# Antibody Fv variants against Buchnera aphidicola TusD

The target is the sulfurtransferase complex subunit TusD from Buchnera aphidicola.

Target sequence: MIYTIIIKGSSCGTENSLSALFFSRALICKNKHKIKSIFFVSDGVLNANKFISPEINEYNLKKKWSIFSLTNKVKLNVCFSAALRRGIIGIKETCNIKILEGNLDIFFKISSLEKLSRHIKISDRVIQF

Starting Fv, numbered sequentially along each chain: VH: EVTLKESGPALVKPTQTLTLTCTFSGFSRPADLLTFGWIRQPPGKALEWLANIFPFDLKDYNPSLKNRLTISKDTSKNQVVLTMTNMDPVDTATYYCARKGSQQLDVWGQGTMVTVSS VL: DIQMTQSPSSLSASVGDRVTITCLASEDEDLDIAWYQQKPGKAPKLLIYATSNLESGVPSRFSGSGSGTDYTLTISSLQPEDFATYYCQQIDNWEITFGGGTKVEIK

Predicted complex (target, then binder):
């Protein structure tokens, strides 16, 4: 089955992002299911900040998402409007703001709600955390 | 000023292992957070990506060369190292290291020419 | 894997000409395309990133555009220093793919 995973919880002070990671790992573990994409929306976009606070829990979770994405070739999408509203800035946004480099983590990609809609349409299951 | 410089042998015999070193300097961010890539270009041919090294010592390799490549980063020496096993004359190329941003390679070394021949 | 098909492979042009180079992506994946200039014996130089953004220090005669599968680099008025080889580049699932290159030569 094909899944789209939606994450609303931040990496700080919530278990939503961690639960999403464990679910995603379990989903892929048996090669029975596929994840089309993972979308970070609302406060979930804060998971994509490469300048995250030094708290060990947040550091470990970000590292685990990075490993998961690279190893399984699963895209980590970040909602554009939610990211901008919360100060998460990718490469395109740095041109508009005249800063040298954004704070979007290298494993995350700014994406649109239109892309989320397309991924939902082709998925058998949509799970929200 | 940000710089990258490749070093290694100019000549390698077939079947030998190539080791290339990229020395980087002038970056204002901690070396642990920098992402680097290796790219090669055979004479008169297109650019070909070889490998990236990311934060957390995460690595990714060109799938067609994956079992011949090893990339590592030594932050104490400001170096990125690429090892390529079982060299063949078709691997003759200029080898570049580059700093990787999210979607681009914004700083390149000058490149080092490696010739593989008997 | 997304493949980038770059065309033309070469072209001849005169100083002052408008030059357009294209890259076609094998899939529509919301790509961000970078463009590089390479002169003989030199490393590539970044011109355009994120499809349309000009790298610092690059002349305004260079521009990038595109969406979906079709991407272009345009030089509005070719200058003598613009005779070089140009490459497009994308990243899919963290793997980097270059186009085959376009050599721009003096007519």
């Amino acid at each position: 089955m094909i899944y789209t995973i939606i994450i609303k919880g931040s990496s700080c002070g919530t278990e939503n992002s961690l639960s999403a990671l464990f679910f995603s790992r379990a989903l892929i573990c048996k090669n029975k299911h596929k994840i089309k994409s993972i979308f970070f929306v609302s406060d979930g976009v804060l998971n994509a900040n490469k300048f995250i606070s030094p708290e060990i829990n947040e550091y470990n979770l970000k590292k685990k998402w990075s490993i998961f994405s690279l190893t399984n070739k699963v895209k980590l999408n970040v909602c554009f409007s939610a990211a901008l509203r919360r100060g998460i800035i990718g490469i395109k946004e740095t041109c508009n703001i005249k800063i040298l480099e954004g704070n979007l983590d290298i494993f995350f990609k700014i994406s649109s709600l239109e892309k989320l809609s397309r991924h939902i349409k082709i998925s058998d299951r949509v799970i929200q955390f | 000023e940000v710089t990258l410089k490749e070093s290694g042998p100019a000549l390698v015999k077939p079947t030998q292992t190539l080791t290339l070193t990229c020395t980087f300097s002038g970056f204002s961010r901690p070396a642990d957070l920098l992402t680097f890539g290796w790219i090669r270009q055979p004479p008169g041919k297109a650019l070909e990506w070889l490998a990236n090294i990311f934060p957390f010592d995460l690595k990714d390799y060109n799938p067609s060369l994956k079992n011949r490549l090893t990339i590592s980063k030594d932050t104490s020496k400001n170096q990125v190292v690429l090892t390529m096993t079982n060299m063949d004359p078709v691997d003759t190329a200029t080898y570049y290291c580059a700093r990787k941003g999210s979607q681009q390679l914004d700083v390149w070394g000058q490149g080092t020419m490696v010739t593989v021949s008997s | 894997d997304i493949q980038m098909t770059q065309s033309p492979s070469s072209l001849s042009a005169s100083v002052g000409d408008r030059v357009t180079i294209t890259c076609l992506a094998s899939e529509d994946e919301d790509l961000d395309i970078a463009w590089y200039q390479q002169k003989p014996g030199k490393a590539p130089k970044l011109l355009i990133y994120a499809t349309s953004n000009l790298e610092s220090g690059v002349p305004s005669r260079f521009s990038g555009s595109g969406s979906g599968t079709d991407y272009t680099l345009t030089i509005s008025s070719l200058q003598p220093e613009d005779f070089a080889t140009y490459y497009c580049q994308q990243i899919d699932n963290w793997e980097i793919t270059f186009g085959g290159g376009t050599k721009v030569e003096i007519k």

All structures and outcomes here are computed predictions, and none has been measured in a laboratory.

## 1. Mutant L:D30K/L:W94H

The first mutant carries L:D30K/L:W94H (H: and L: mark the binder's heavy and light chains, and target residues have no prefix). At the start, L:D30 forms a salt bridge with R118, and L:W94 rests against L70 and F107. Following these changes, TusD is predicted to be bound about as well as by the starting Fv, which remains the working design.

L:K30 pairs with E114 and makes a backbone hydrogen bond with K109, but lies near the like-charged R118. L:H94 keeps both tryptophan contacts and hydrogen-bonds to S69. Gains and costs may cancel.

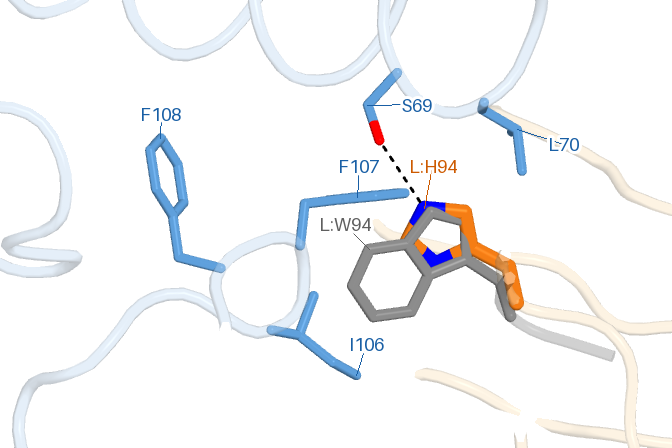
L:W94H near S69, L70 and F107, with the old side chain gray, the new one orange and target residues blue. These views use one predicted model apiece and draw its polar contacts as dashes; some don't hold up in repeat predictions, and the text doesn't count them.

## 2. Mutant H:T35Y/L:Y49V

H:T35Y/L:Y49V replaces a CDR-H1 threonine touching I106 and a framework tyrosine touching I91. The double change largely spares predicted affinity and is not kept.

Each new side chain meets the same isoleucine as before, although the bridge from L:D30 to R118 disappears. These nonpolar contacts seem tolerant of side-chain size.

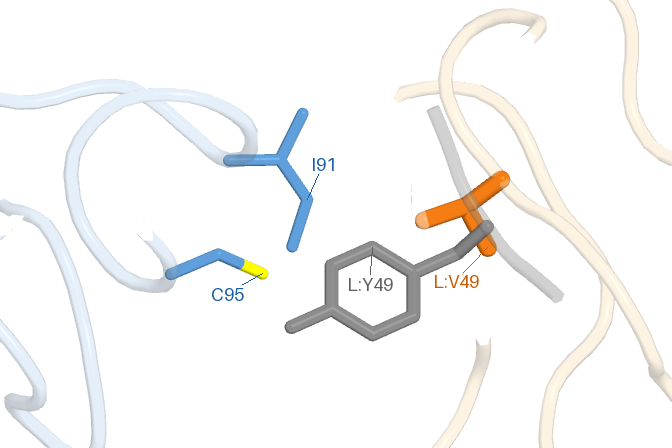
L:Y49V beside target residues I91 and C95.

## 3. Mutant H:D60S

H:D60S replaces a CDR-H2 aspartate lying against L70. The mutant is a stronger predicted hit than the working design and takes its place.

H:S60 only grazes L70, so new contacts do not explain the gain. A carboxylate pressed against leucine loses water without compensation, and a small neutral residue probably avoids that cost.

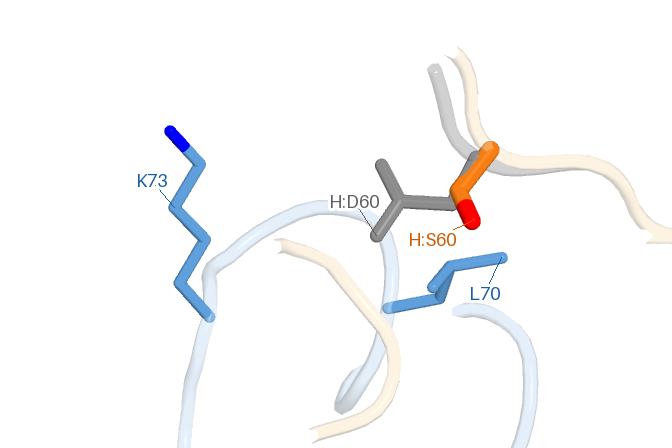
H:D60S beside target residues L70 and K73.

## 4. Mutant L:N93W

L:N93W alters a CDR-L3 asparagine that hydrogen-bonds to the I106 backbone and touches F107. When this variant is assessed, its modelled binding is weaker than that of the working design, and the asparagine stays.

L:W93 lies against K75 instead. Salt bridges form from L:E29 to K75 and L:D32 to K92, but L:E29 loses its backbone hydrogen bond with K75, H:L33 leaves F51, and L:D30 leaves R118. The bulky ring apparently cannot replace the amide and unsettles distant contacts.

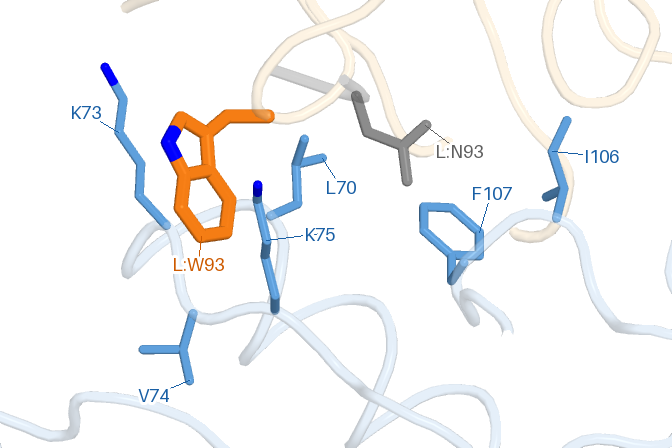
L:N93W among target residues K73, K75, I106 and F107.

## 5. Mutant L:W94E

L:W94E replaces the CDR-L3 tryptophan, which in the current working design lies along K73, V74 and K75. For this variant, we would expect weaker binding than the working design's, and it is set aside.

L:E94 touches L70 and F107 and pairs with K109, while L:N93 reaches K73. However, L:D32 loses its own bridge to K109. Trading one salt bridge for another probably fails to repay the loss of a broad aromatic surface.

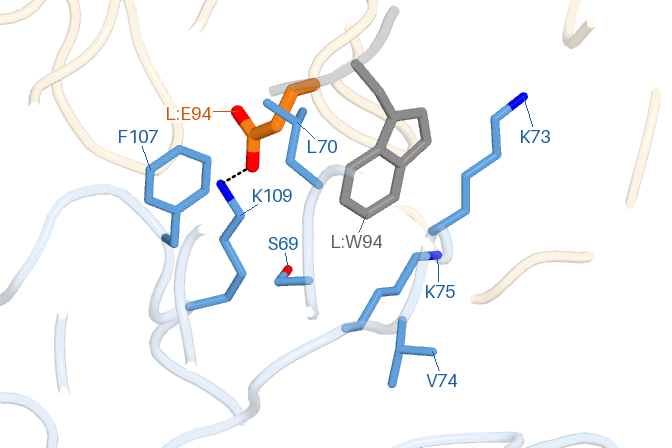
L:W94E with target residues L70, K73, V74, K75, F107 and K109.

## 6. Mutant L:I91N

L:I91N changes a CDR-L3 isoleucine that makes a backbone hydrogen bond with K109. With this change, TusD is predicted to be bound less well than by the working design, so the isoleucine is retained.

L:N91 hardly reaches K109, and the bond is gone. The isoleucine may act indirectly, holding the loop in a shape that allows the bond.

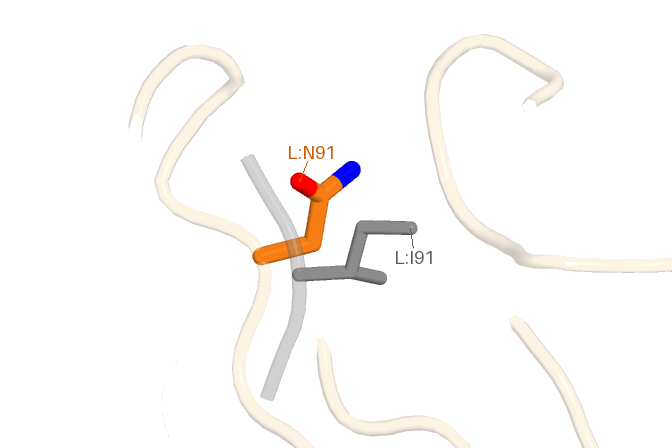
L:I91N, with no target residue close enough to be drawn.

## 7. Mutant H:R29E/L:W94Y

H:R29E/L:W94Y alters both chains. H:R29, in CDR-H1, pairs with E101 but lies against the like-charged K50, while L:W94 covers K73, V74 and K75. The pair of changes boosts predicted affinity, and both enter the working design.

H:E29 reverses the charge pattern, bridging to K50 while sitting near E101. L:Y94 contacts L70 and K73 and hydrogen-bonds to S69 and the backbone of V74 and K75. A ring with added polar bonds is a plausible source of the gain, but this mutant does not separate the two changes.

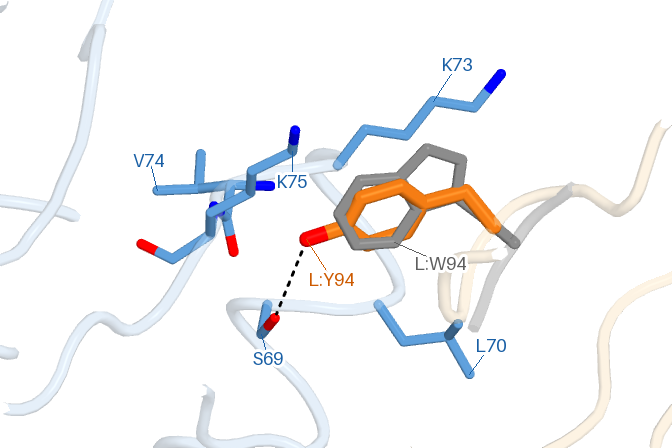
L:W94Y with target residues S69, L70, K73, V74 and K75.

## 8. Mutant H:F56Y

H:F56Y adds a hydroxyl to a CDR-H2 ring resting on the helical residues K63 and S66. The mutant is predicted to be a hit comparable to the working design, which is left unchanged.

H:Y56 preserves those contacts and hydrogen-bonds to K62, while L:N93 loses touch with F107. The new bond may be worth little because water competes for the lysine.

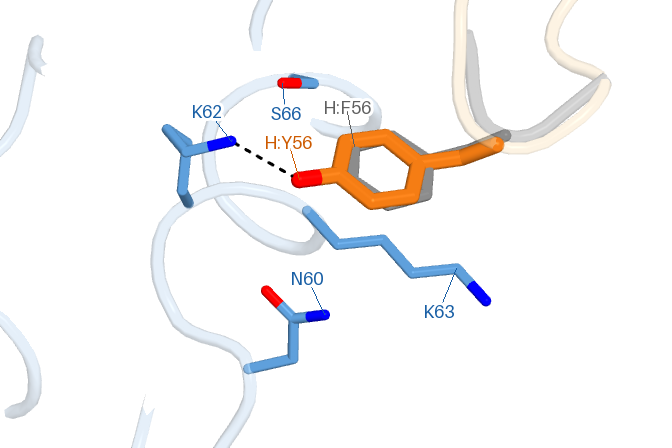
H:F56Y beside target residues N60, K62, K63 and S66.

## 9. Mutant H:S102Y

H:S102Y enlarges a CDR-H3 serine that only brushes I106 and F108. The computed binding of this variant is on par with that of the working design, and it is not adopted.

H:Y102 reaches G90, L104 and I106 and hydrogen-bonds to the L104 backbone. The contacts do not explain why this larger footprint brings no clear benefit.

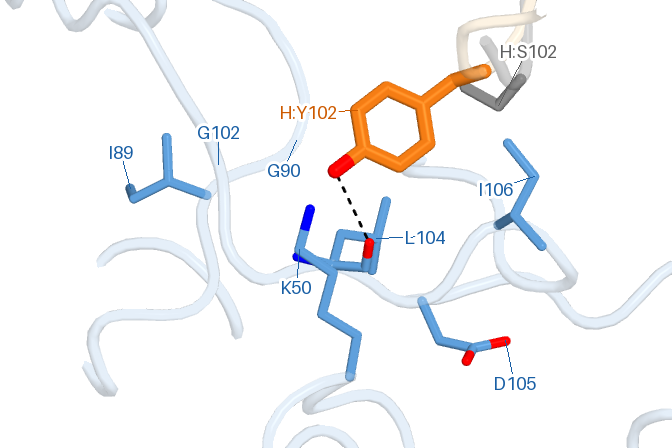
H:S102Y near target residues G90, L104 and I106.

## 10. Mutant H:F54H/H:R99M/H:S102R

H:F54H/H:R99M/H:S102R spans two loops. In CDR-H2, H:F54 sits on L70, I106 and F107. In CDR-H3, H:R99 pairs with E101 and H:S102 skims I106 and F108. We would expect this variant to bind far more weakly than the working design, and it is dropped.

H:H54 retains only F107, H:M99 has no stable target contact, and H:R102 meets I91. L:N93 moves its hydrogen bond from the I106 backbone to that of F107, and L:E95 pairs with K73. Reduced hydrophobic coverage and the lost E101 bridge are both likely costs, in unknown proportion.

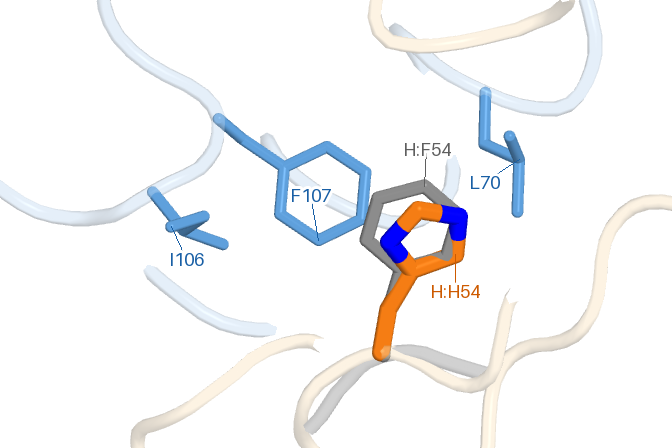
H:F54H with target residues L70, I106 and F107.

## 11. Mutant L:Y94L

L:Y94L removes the tyrosine that touches L70 and K73 and bonds to S69, V74 and K75. After this change, TusD is expected to be bound less well than by the working design, which keeps its tyrosine.

L:L94 still contacts L70 and K73 but makes none of those hydrogen bonds, and L:N93 loses its bond to the I106 backbone. Taken with mutants 1, 5 and 7, this suggests that the position prefers an aromatic ring bearing a hydrogen-bonding group.

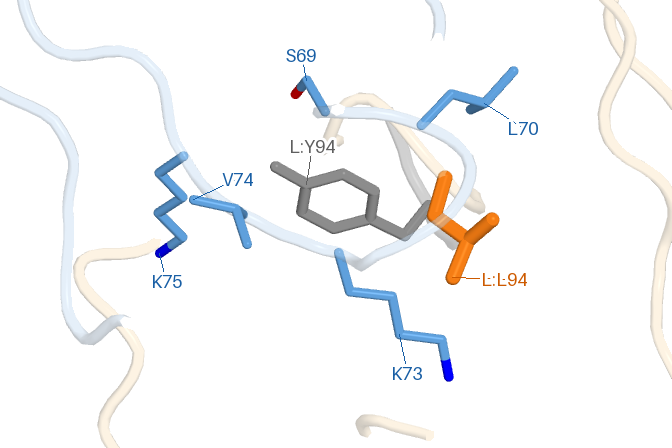
L:Y94L among target residues S69, L70, K73, V74 and K75.

## 12. Mutant H:E29K/H:F54L/L:D30K

H:E29K/H:F54L/L:D30K reverses two charges and removes a ring. Beforehand, H:E29 pairs with K50 and H:F54 covers L70, I106 and F107. L:D30 touches K115, bridges to R118 and hydrogen-bonds to H119. The triple change severely compromises predicted affinity and is discarded.

H:K29 pairs with E101 but lies near K50, H:L54 loses I106, and L:K30 scarcely meets R118. New contacts from H:P55 to F107 and L:E95 to K73 do not compensate. Adding lysines to face a basic surface may hurt, but L:D30K is tolerated in mutant 1. Loss of H:F54, shared with mutant 10, is another suspect, though it is not isolated.

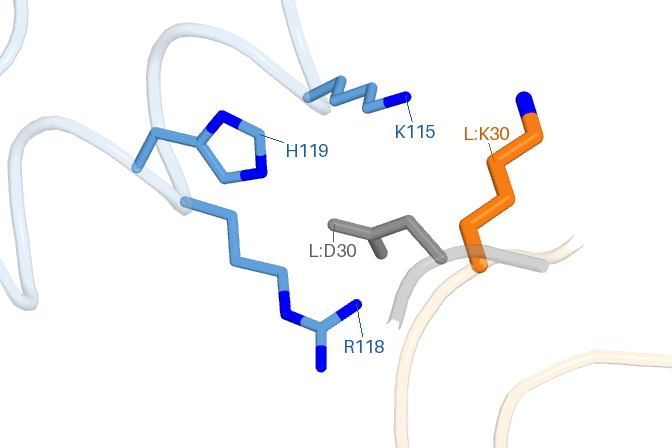
L:D30K beside target residues K115, R118 and H119.

## 13. Mutant H:F56L/H:L58Y/H:S102E

H:F56L/H:L58Y/H:S102E replaces the ring on K63 and S66, a CDR-H2 leucine nestled against S66, I67 and F107, and the serine near I106 and F108. This mutant is a far weaker predicted hit than the working design and is not retained.

The Fv cannot be placed reliably on TusD, so no new contacts can be described. Tyrosine might crowd the leucine's site, but any of the changes could be responsible.

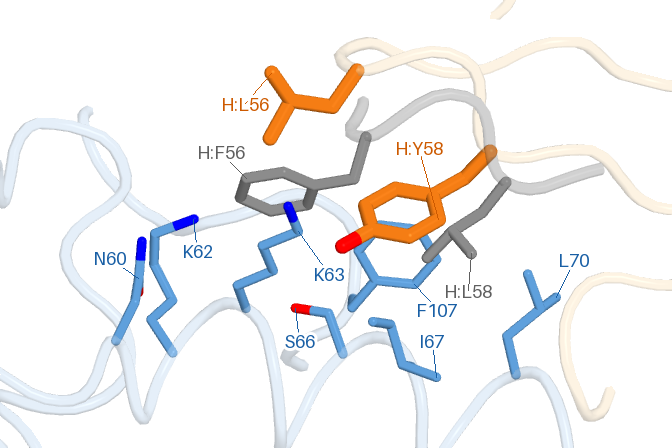
H:F56L/H:L58Y with target residues K63, S66, I67 and F107.

## 14. Mutant H:F56Y/H:K100L/H:S102Y

In H:F56Y/H:K100L/H:S102Y, the original H:F56 rests on K63 and S66, while in CDR-H3 H:K100 grazes I106 and H:S102 grazes I106 and F108. On assessment, this variant's modelled binding is stronger than that of the working design, and all three changes are kept.

The Fv shifts on the target. H:L100 settles against I106, and H:Y56 adds F107 and a hydrogen bond to K62. H:Y102 contacts G90, I91, L104 and I110, bonding to the I110 backbone. Elsewhere, H:P55 gains F107, L:E29 bridges to K75 and L:Y49 bonds to E93, while the links from L:D30 to H119, L:D32 to K109 and L:N93 to I106 are lost.

Each tyrosine alone is about neutral, so the gain probably requires H:K100L, whose nonpolar side chain suits I106. Whether it acts alone or with the tyrosines is unresolved.

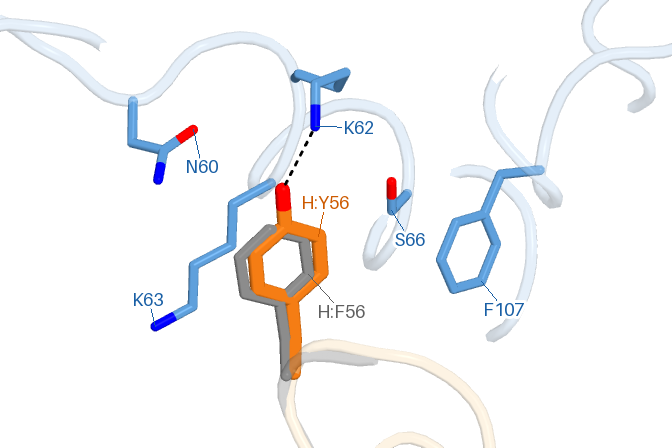
H:F56Y with target residues K62, K63, S66 and F107.

## The final design and what TusD favors

Mutant 14 is the best design overall and is predicted to bind far better than the start. It carries H:R29E/H:F56Y/H:D60S/H:K100L/H:S102Y/L:W94Y.

Final Fv: VH: EVTLKESGPALVKPTQTLTLTCTFSGFSEPADLLTFGWIRQPPGKALEWLANIFPYDLKSYNPSLKNRLTISKDTSKNQVVLTMTNMDPVDTATYYCARLGYQQLDVWGQGTMVTVSS VL: DIQMTQSPSSLSASVGDRVTITCLASEDEDLDIAWYQQKPGKAPKLLIYATSNLESGVPSRFSGSGSGTDYTLTISSLQPEDFATYYCQQIDNYEITFGGGTKVEIK

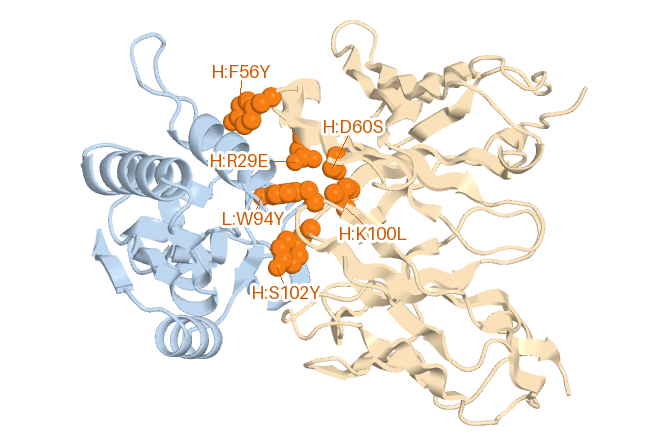
The final complex, with TusD pale blue, the Fv pale orange and side chains that differ from the start as orange spheres.

The predictions favor nonpolar coverage of the patch formed by L70, I106 and F107, supplied by H:F54, H:P55, H:L58 and H:L100, with a small neutral residue at H:60. In CDR-L3, they favor a hydrogen-bonding aromatic at L:94, isoleucine over asparagine at L:91, and asparagine over tryptophan at L:93. Tyrosines fit at H:56 and H:102, though neither clearly helps alone.

Around this core, the modelled rim is mostly basic. H:E29 meets K50, L:E29 and L:D92 meet K75, and L:D30 meets R118, while H:R99 answers the acidic E101. Even so, the predictions disfavor acids against L70, whether at H:60 or L:94. They also caution against replacing H:F54, H:L58 or H:R99, although that evidence comes only from combined changes.